# A minibinder against the Pam3 plug gp18 domain

The target was a cyanophage baseplate Pam3 plug gp18 domain-containing protein, possibly a single domain of it. Its site combined a surface of strands and loops, covered by the binder's helices, with exposed strand edges that paired with the binder's own strands.

Target sequence: MNLQEIPLTPNNQHFSITLAGQLLNMRIIWRDAAGWVMDLMNSADEVLISGAPLVPGVDLLAQYKHLGIKGALVVAVENTAEQYPSKTNLGLASHLYFIPESP

Starting minibinder, 78 residues: SILNMSPLELIKFFIKQGDQKMLDKFIEAMKKNGKEYEEDESLEKIESDDFYAPPPKQKTYDISEEDKKEFIREYYLQ

In silico complex, binder last:
Amino acid sequence: MNLQEIPLTPNNQHFSITLAGQLLNMRIIWRDAAGWVMDLMNSADEVLISGAPLVPGVDLLAQYKHLGIKGALVVAVENTAEQYPSKTNLGLASHLYFIPESP
Amino acid sequence: SILNMSPLELIKFFIKQGDQKMLDKFIEAMKKNGKEYEEDESLEKIESDDFYAPPPKQKTYDISEEDKKEFIREYYLQ
């Protein structure tokens, strides 16, 4: 029943995070043609998800159920003129959320 | 019944429907009407020099079953 907000800034970032009890490493990088892009790694920095764009309206984990991360990873953008995570709005008007599976 | 769906099931349902407006409204409702917890634990920066440290605190929101059902009645089942 939790909504977990992953606190981002409009900067390239690489950090550890726990999602549904799994300790993971997440990397978010701005790519000029693709926008903000997410990589997800296990705690040993082995890549699990590479190059997932931060876009609204999808579960970023939908194709990765085999990873056992119990929940959905979703991008939302506040009611602004920009309707996507722009280079300057990440973590300000655009947000990354994890919605864990209920027990 | 949609009234008995969990928050995760609702998120997946709105995504499947392609209903961006309802998805955004529901996330907003969870933040506004849910009980907010601020975590003391910060995210740990992994690389030096080329990456900013993320903000130090995560927030979680726990919407009650009653508030979830009221959202569905007000905005979906009109």
């Amino acid at each position: 029943m939790n909504l977990q907000e992953i606190p981002l800034t409009p900067n390239n970032q690489h950090f550890s995070i726990t999602l549904a009890g799994q300790l993971l490493n997440m990397r978010i990088i701005w790519r000029d043609a693709a926008g903000w892009v997410m990589d997800l790694m296990n705690s040993a920095d082995e890549v699990l998800i590479s190059g997932a764009p931060l876009v609204p309206g999808v579960d970023l984990l939908a194709q990765y159920k085999h990873l056992g991360i119990k929940g959905a990873l979703v991008v939302a953008v506040e009611n602004t003129a920009e309707q996507y995570p722009s280079k300057t709005n990440l973590g300000l008007a655009s947000h990354l959320y994890f919605i864990p599976e209920s027990p | 019944s949609i009234l008995n769906m969990s928050p995760l099931e609702l998120i997946k349902f709105f995504i499947k429907q392609g209903d961006q407006k309802m998805l955004d409204k529901f996330i907003e409702a969870m933040k506004k009407n849910g009980k907010e917890y601020e975590e003391d634990e910060s995210l740990e920066k992994i690389e030096s020099d080329d990456f900013y440290a993320p903000p130090p605190k995560q927030k979680t929101y726990d919407i009650s079953e009653e508030d979830k059902k009221e959202f569905i009645r007000e905005y979906y089942l009109q």

All structures and binding outcomes described here were computed predictions, and none was measured. Each variant was made from the best design so far, called the parent, and compared with it.

At the start, binder helices 1 and 2 lay over target L3, G57 to D59, Y97 and I99. Binder strand 2 paired with target H14 and S16, and strand 3 with target L3 and E5.

## The helix faces and strand edges

The first substitution was D to S at position 24, where the aspartate in helix 2 only grazed target A76 and V77. The variant came out behind in the prediction. Serine stayed just as peripheral, while binder L8 lost contact with target G71 and A72, so the cost may have arisen away from the substitution.

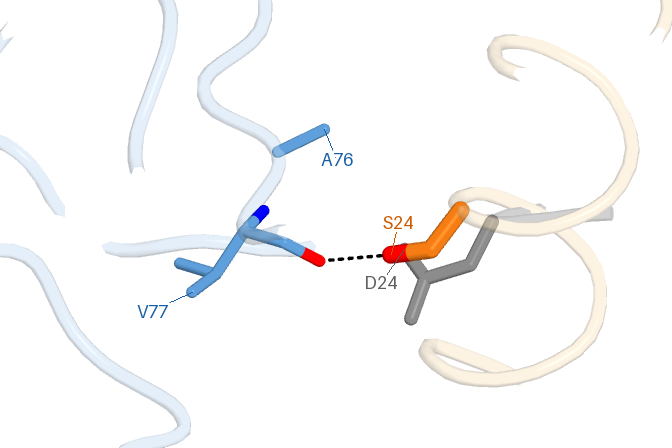
D to S at position 24 near target A76 and V77, with the old side chain in gray, the new one in orange and target residues in blue. In every panel, a dashed line is a polar contact in that particular model; only those that persist from model to model count as bonds in the text.

E to Y at position 44 replaced a strand 2 residue whose backbone hydrogen-bonded to that of target S16. Computed binding went down. Tyrosine lacked that bond and only skimmed target F15 and S16, and binder I46 lost contact with target F15 and N25. The bulky ring probably disturbed the strand pairing.

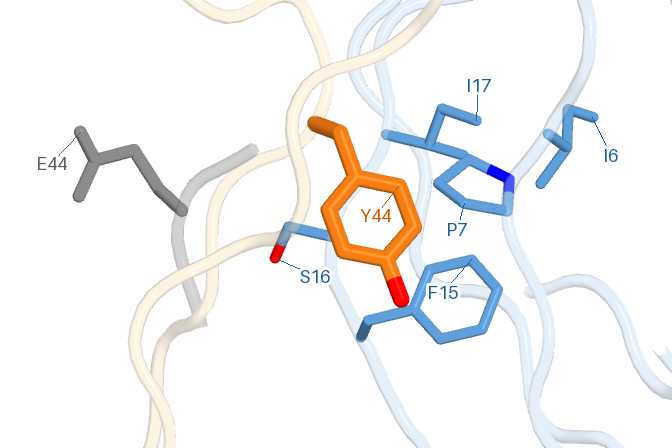
E to Y at position 44 near target F15, S16 and I17, with the parent laid onto the variant's pose.

In helix 1, I to Q at position 15 changed a side chain resting against target G57, V58 and D59. This variant fell far behind in the prediction. Glutamine kept those neighbours and added a hydrogen bond to the backbone of V58, but binder Y52 and P54 lost their contacts. A long, flexible amide may have fitted this spot poorly, although the local contacts did not explain so large a drop.

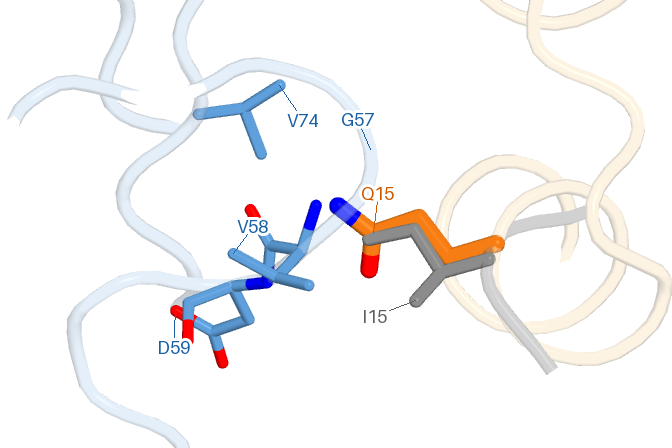
I to Q at position 15, with target G57, V58, D59 and V74.

L to K at position 8 put a charge where leucine had nestled among target G71, A72, I99 and E101. Computed binding dropped sharply, and the binder could not be placed reliably. The likely reason was that lysine's charge was costly to shield from water on a largely nonpolar patch, even with E101 nearby.

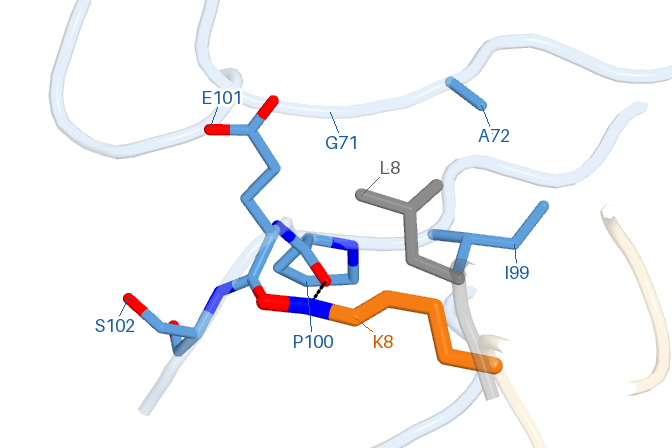
L to K at position 8, with target G71, A72 and I99 to S102.

In strand 3, Y to V at position 61 shortened a residue that held target L3 through both a backbone hydrogen bond and side-chain contact. The prediction put the variant far behind. Valine kept the backbone bond but no longer lay against L3, suggesting that strand pairing alone was insufficient and that the ring's reach mattered.

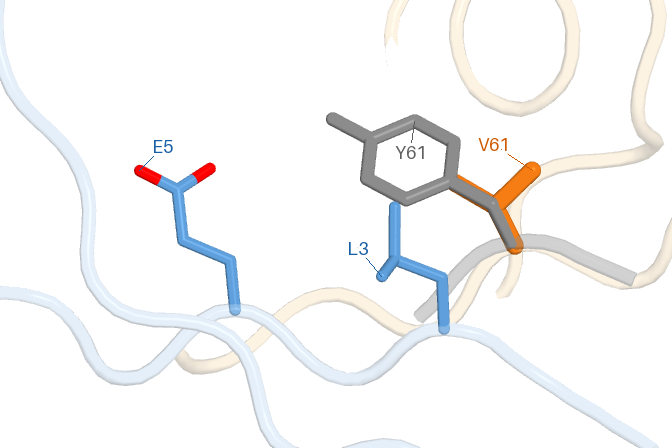
Y to V at position 61, with target L3 and E5.

One variant combined I to E at position 27 with K to V at position 59. The isoleucine had leaned on target Y97, and the lysine's backbone had paired with target E5. Computed binding went down steeply, leaving no dependable bound arrangement. A carboxylate in the nonpolar surroundings of Y97 was a plausible cause, but the two effects could not be separated.

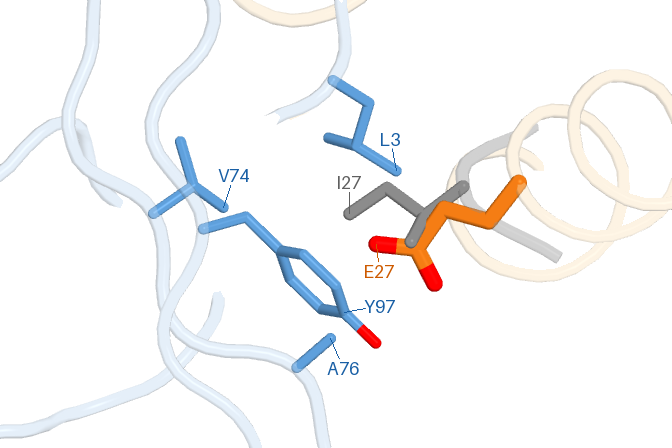
I to E at position 27 near target L3, V74, A76 and Y97, with the variant laid onto the parent's pose.

I to M at position 27, made alone, kept that neighbour of target Y97 hydrophobic. It came out behind in the prediction. Methionine reached target L3, A76 and I99 as well as Y97, but binder M30 lost contact with L3 and binder K31 lost its hydrogen bond to Y97. The longer side chain seemed to gain contacts at its neighbours' expense.

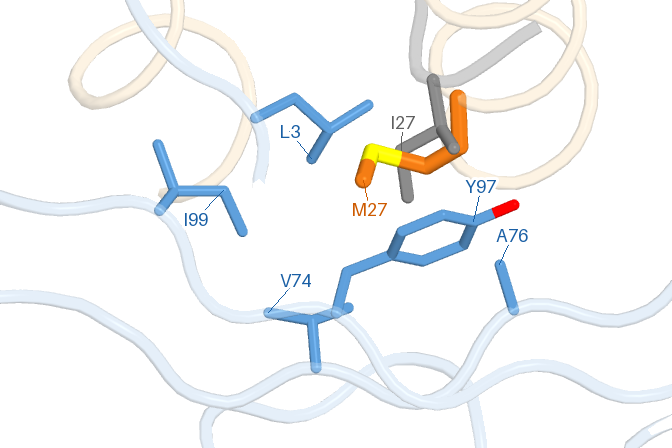
I to M at position 27, with target L3, V74, A76, Y97 and I99.

D to L at position 62 removed a strand 3 carboxylate that made only glancing contact with target M1 and N2. There was a large fall in computed binding. Leucine settled against N2, while binder T60 lost contact with target Q4. An acidic group may have suited the exposed surroundings of the target's amino terminus, though these small contact changes left the size of the loss unexplained.

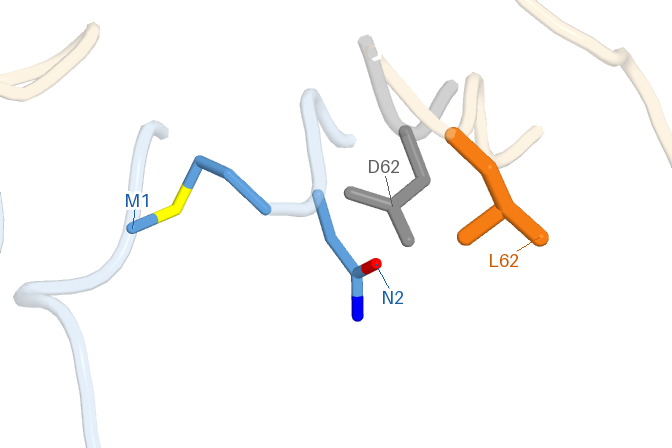
D to L at position 62, with target M1 and N2.

I to N at position 46 came together with Q to W at position 58. The isoleucine had paired with the backbone of target H14 and covered H14, F15, S16 and N25; the glutamine had hydrogen-bonded to target Q4 and touched target P7. The pair trailed the parent in the prediction. Tryptophan spread over target Q4, E5, I6 and I17, whereas asparagine held no lasting contact. Losing the hydrophobic anchor on strand 2 may have outweighed the ring's new contacts, but neither substitution was tested alone.

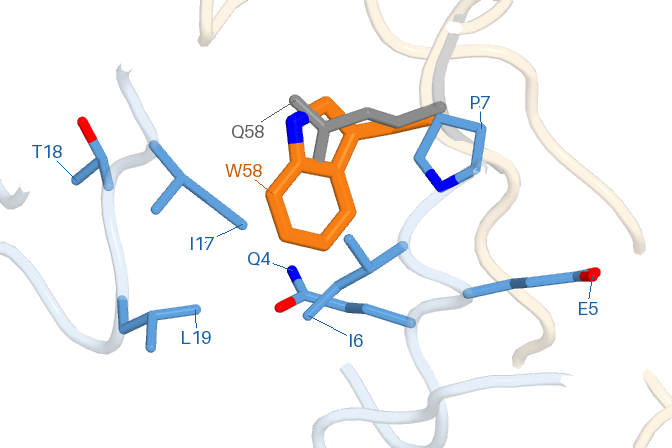
Q to W at position 58, with target Q4 to P7 and I17 to L19.

## Helix 1, strand 2 and the loop before strand 3

L to F at position 8 placed an aromatic ring where leucine met target G71, A72, I99 and E101. Computed binding went up, and this variant replaced the starting design as the parent. Phenylalanine retained those contacts and reached target P100, while binder K12 gained a salt bridge to target D59. The broader nonpolar side chain probably covered the patch more fully, without the charge that lysine had brought.

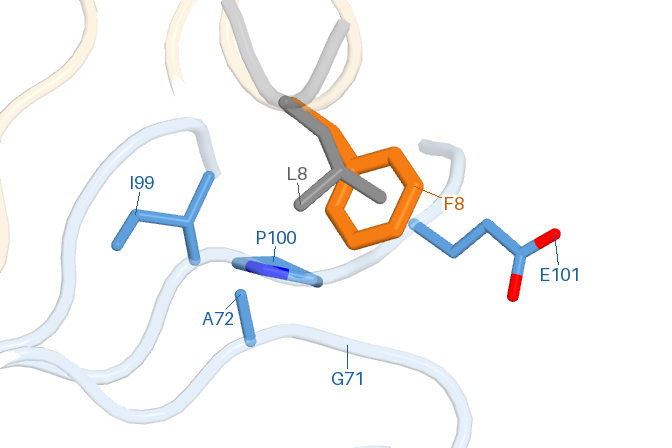
L to F at position 8, with target G71, A72, I99, P100 and E101.

Next came E to I at position 44 with K to L at position 45. The glutamate had paired with the backbone of target S16, and the lysine had only brushed target H14 and F15. The variant came out ahead in the prediction, so both substitutions were carried forward alongside F8.

Their own contacts were unchanged, but binder E47 gained a backbone hydrogen bond to target H14, and binder D49 gained backbone and side-chain bonding to target N12. Isoleucine, branched close to the backbone, may have steadied the strand where tyrosine had not, although leucine could equally have contributed.

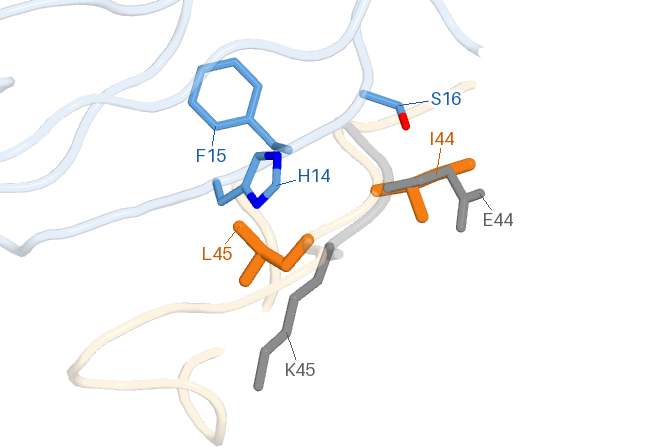
E to I at position 44 and K to L at position 45, with target H14, F15 and S16.

Q to L at position 58 removed the amide that hydrogen-bonded to target Q4 and lay beside target P7. Computed binding was essentially unchanged, and the parent was kept. Leucine rested against target Q4 and I6, so nonpolar contact apparently made up for the lost bond.

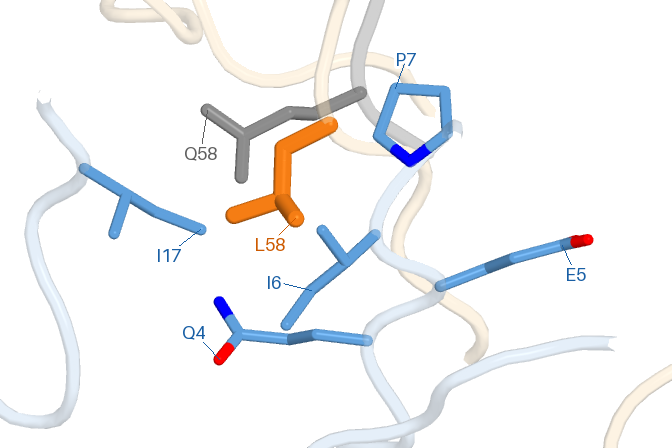
Q to L at position 58, with target Q4 to P7 and I17.

## The helices and the flanks of the paired strands

M to F at position 30 was combined with L to I at position 43. The methionine in helix 2 had touched target L3, and the loop leucine had sat among target P7, F15 and I17. Computed binding went down. Isoleucine kept the same partners, phenylalanine touched target N2 as well as L3, and binder K31 lost its salt bridge to target E5. The ring may have disturbed the adjacent lysine, though this variant alone could not assign the cause.

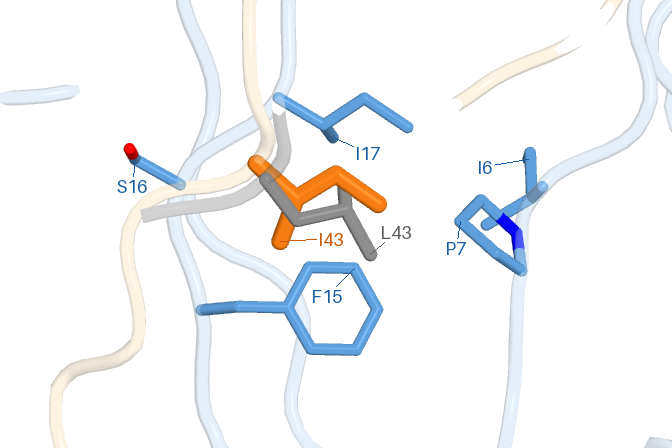
L to I at position 43, with target I6, P7, F15, S16 and I17.

Another pair was I to T at position 15 and D to E at position 62. In this parent, the isoleucine covered target G57 to D59, while the aspartate touched target M1 and hydrogen-bonded to the backbone of M1 and N2. The variant finished about level in the prediction and was not carried forward. Threonine contacted only V58, binder Q20 and L23 closed against G57, and glutamate merely grazed M1 and N2. Threonine's compact, branched shape and glutamate's retained charge may explain why this pair was tolerated when glutamine and leucine at the same positions were not.

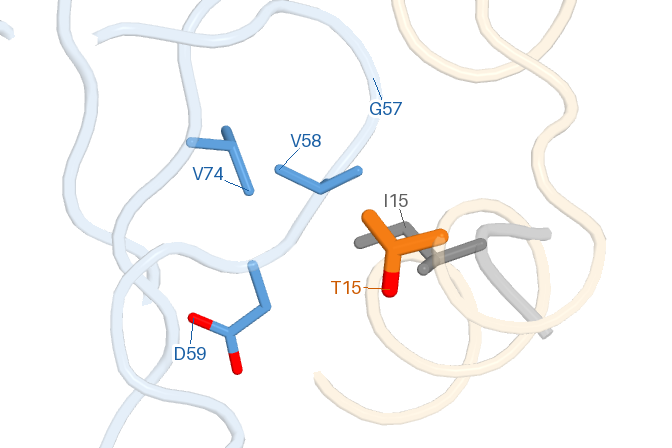
I to T at position 15, with target G57, V58, D59 and V74.

L to I at position 43 was then made alone, at the leucine contacting target P7, F15 and I17. Computed binding held about steady, and the parent stayed. Isoleucine met the same residues, suggesting that this hydrophobic patch accepted either shape. That pointed to F30 as the likely source of the earlier pair's loss.

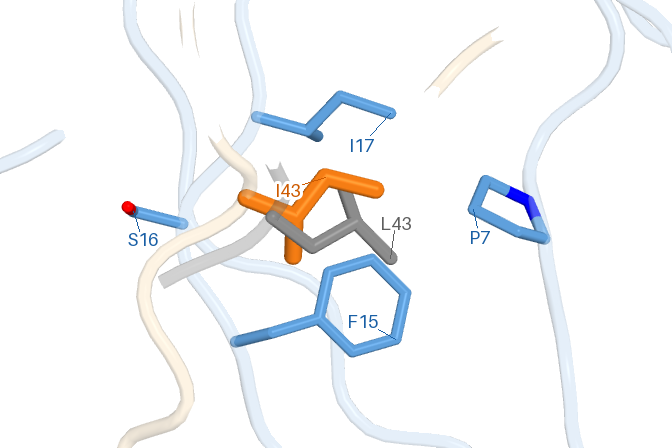
L to I at position 43, with target P7, F15, S16 and I17.

F to Q at position 8 was paired with E to R at position 47. The ring had covered target G71, A72 and I99 to E101, and the glutamate's backbone had bonded to target H14. The variant came out far behind in the prediction. Glutamine touched only E101, hydrogen-bonding to its backbone, while arginine preserved the pairing with H14. Binder K12 lost its salt bridge to target D59, and binder D49 lost its bonds to target N12. Uncovering the nonpolar patch fitted the other results at position 8, but arginine may have added to the loss.

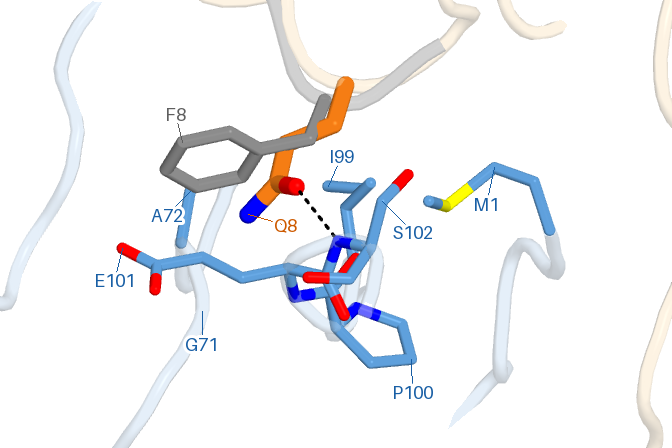
F to Q at position 8, with target G71, A72 and I99 to S102.

## The whole interface

The best design carried L to F at position 8, E to I at position 44 and K to L at position 45. It came out far ahead of the start in the prediction, with a confidently modelled interface.

Final sequence: SILNMSPFELIKFFIKQGDQKMLDKFIEAMKKNGKEYEEDESLILIESDDFYAPPPKQKTYDISEEDKKEFIREYYLQ

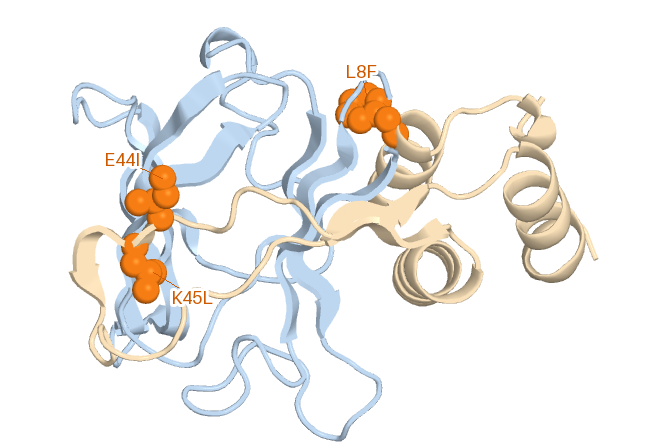
The final complex, with the target in pale blue, the binder in pale orange and the side chains that differ from the start as orange spheres.

On the binder's helices, the predictions favored well-fitted nonpolar side chains. Position 8 did best with phenylalanine against target I99 and P100, and variants with lysine or glutamine there fell far behind. Position 15 suited a compact, branched residue. Near target L3, E5 and Y97, the preferred set was binder I27, M30 and K31; longer or bulkier replacements at 27 or 30 came with the loss of a K31 interaction.

Along the strands, the predictions favored continuous backbone pairing supported by side chains. Binder I44 and L45 together accompanied pairing that extended to target N12, with binder I46 covering target H14 and F15. On strand 3, they favored tyrosine at position 61 against target L3 and an acidic residue at position 62. Position 43 accepted leucine or isoleucine, and position 58 glutamine or leucine. The changes to avoid, as modelled, were putting charge on the nonpolar patches, trimming the ring at 61, making 62 hydrophobic, and adding local contacts at the cost of neighbouring hydrogen bonds.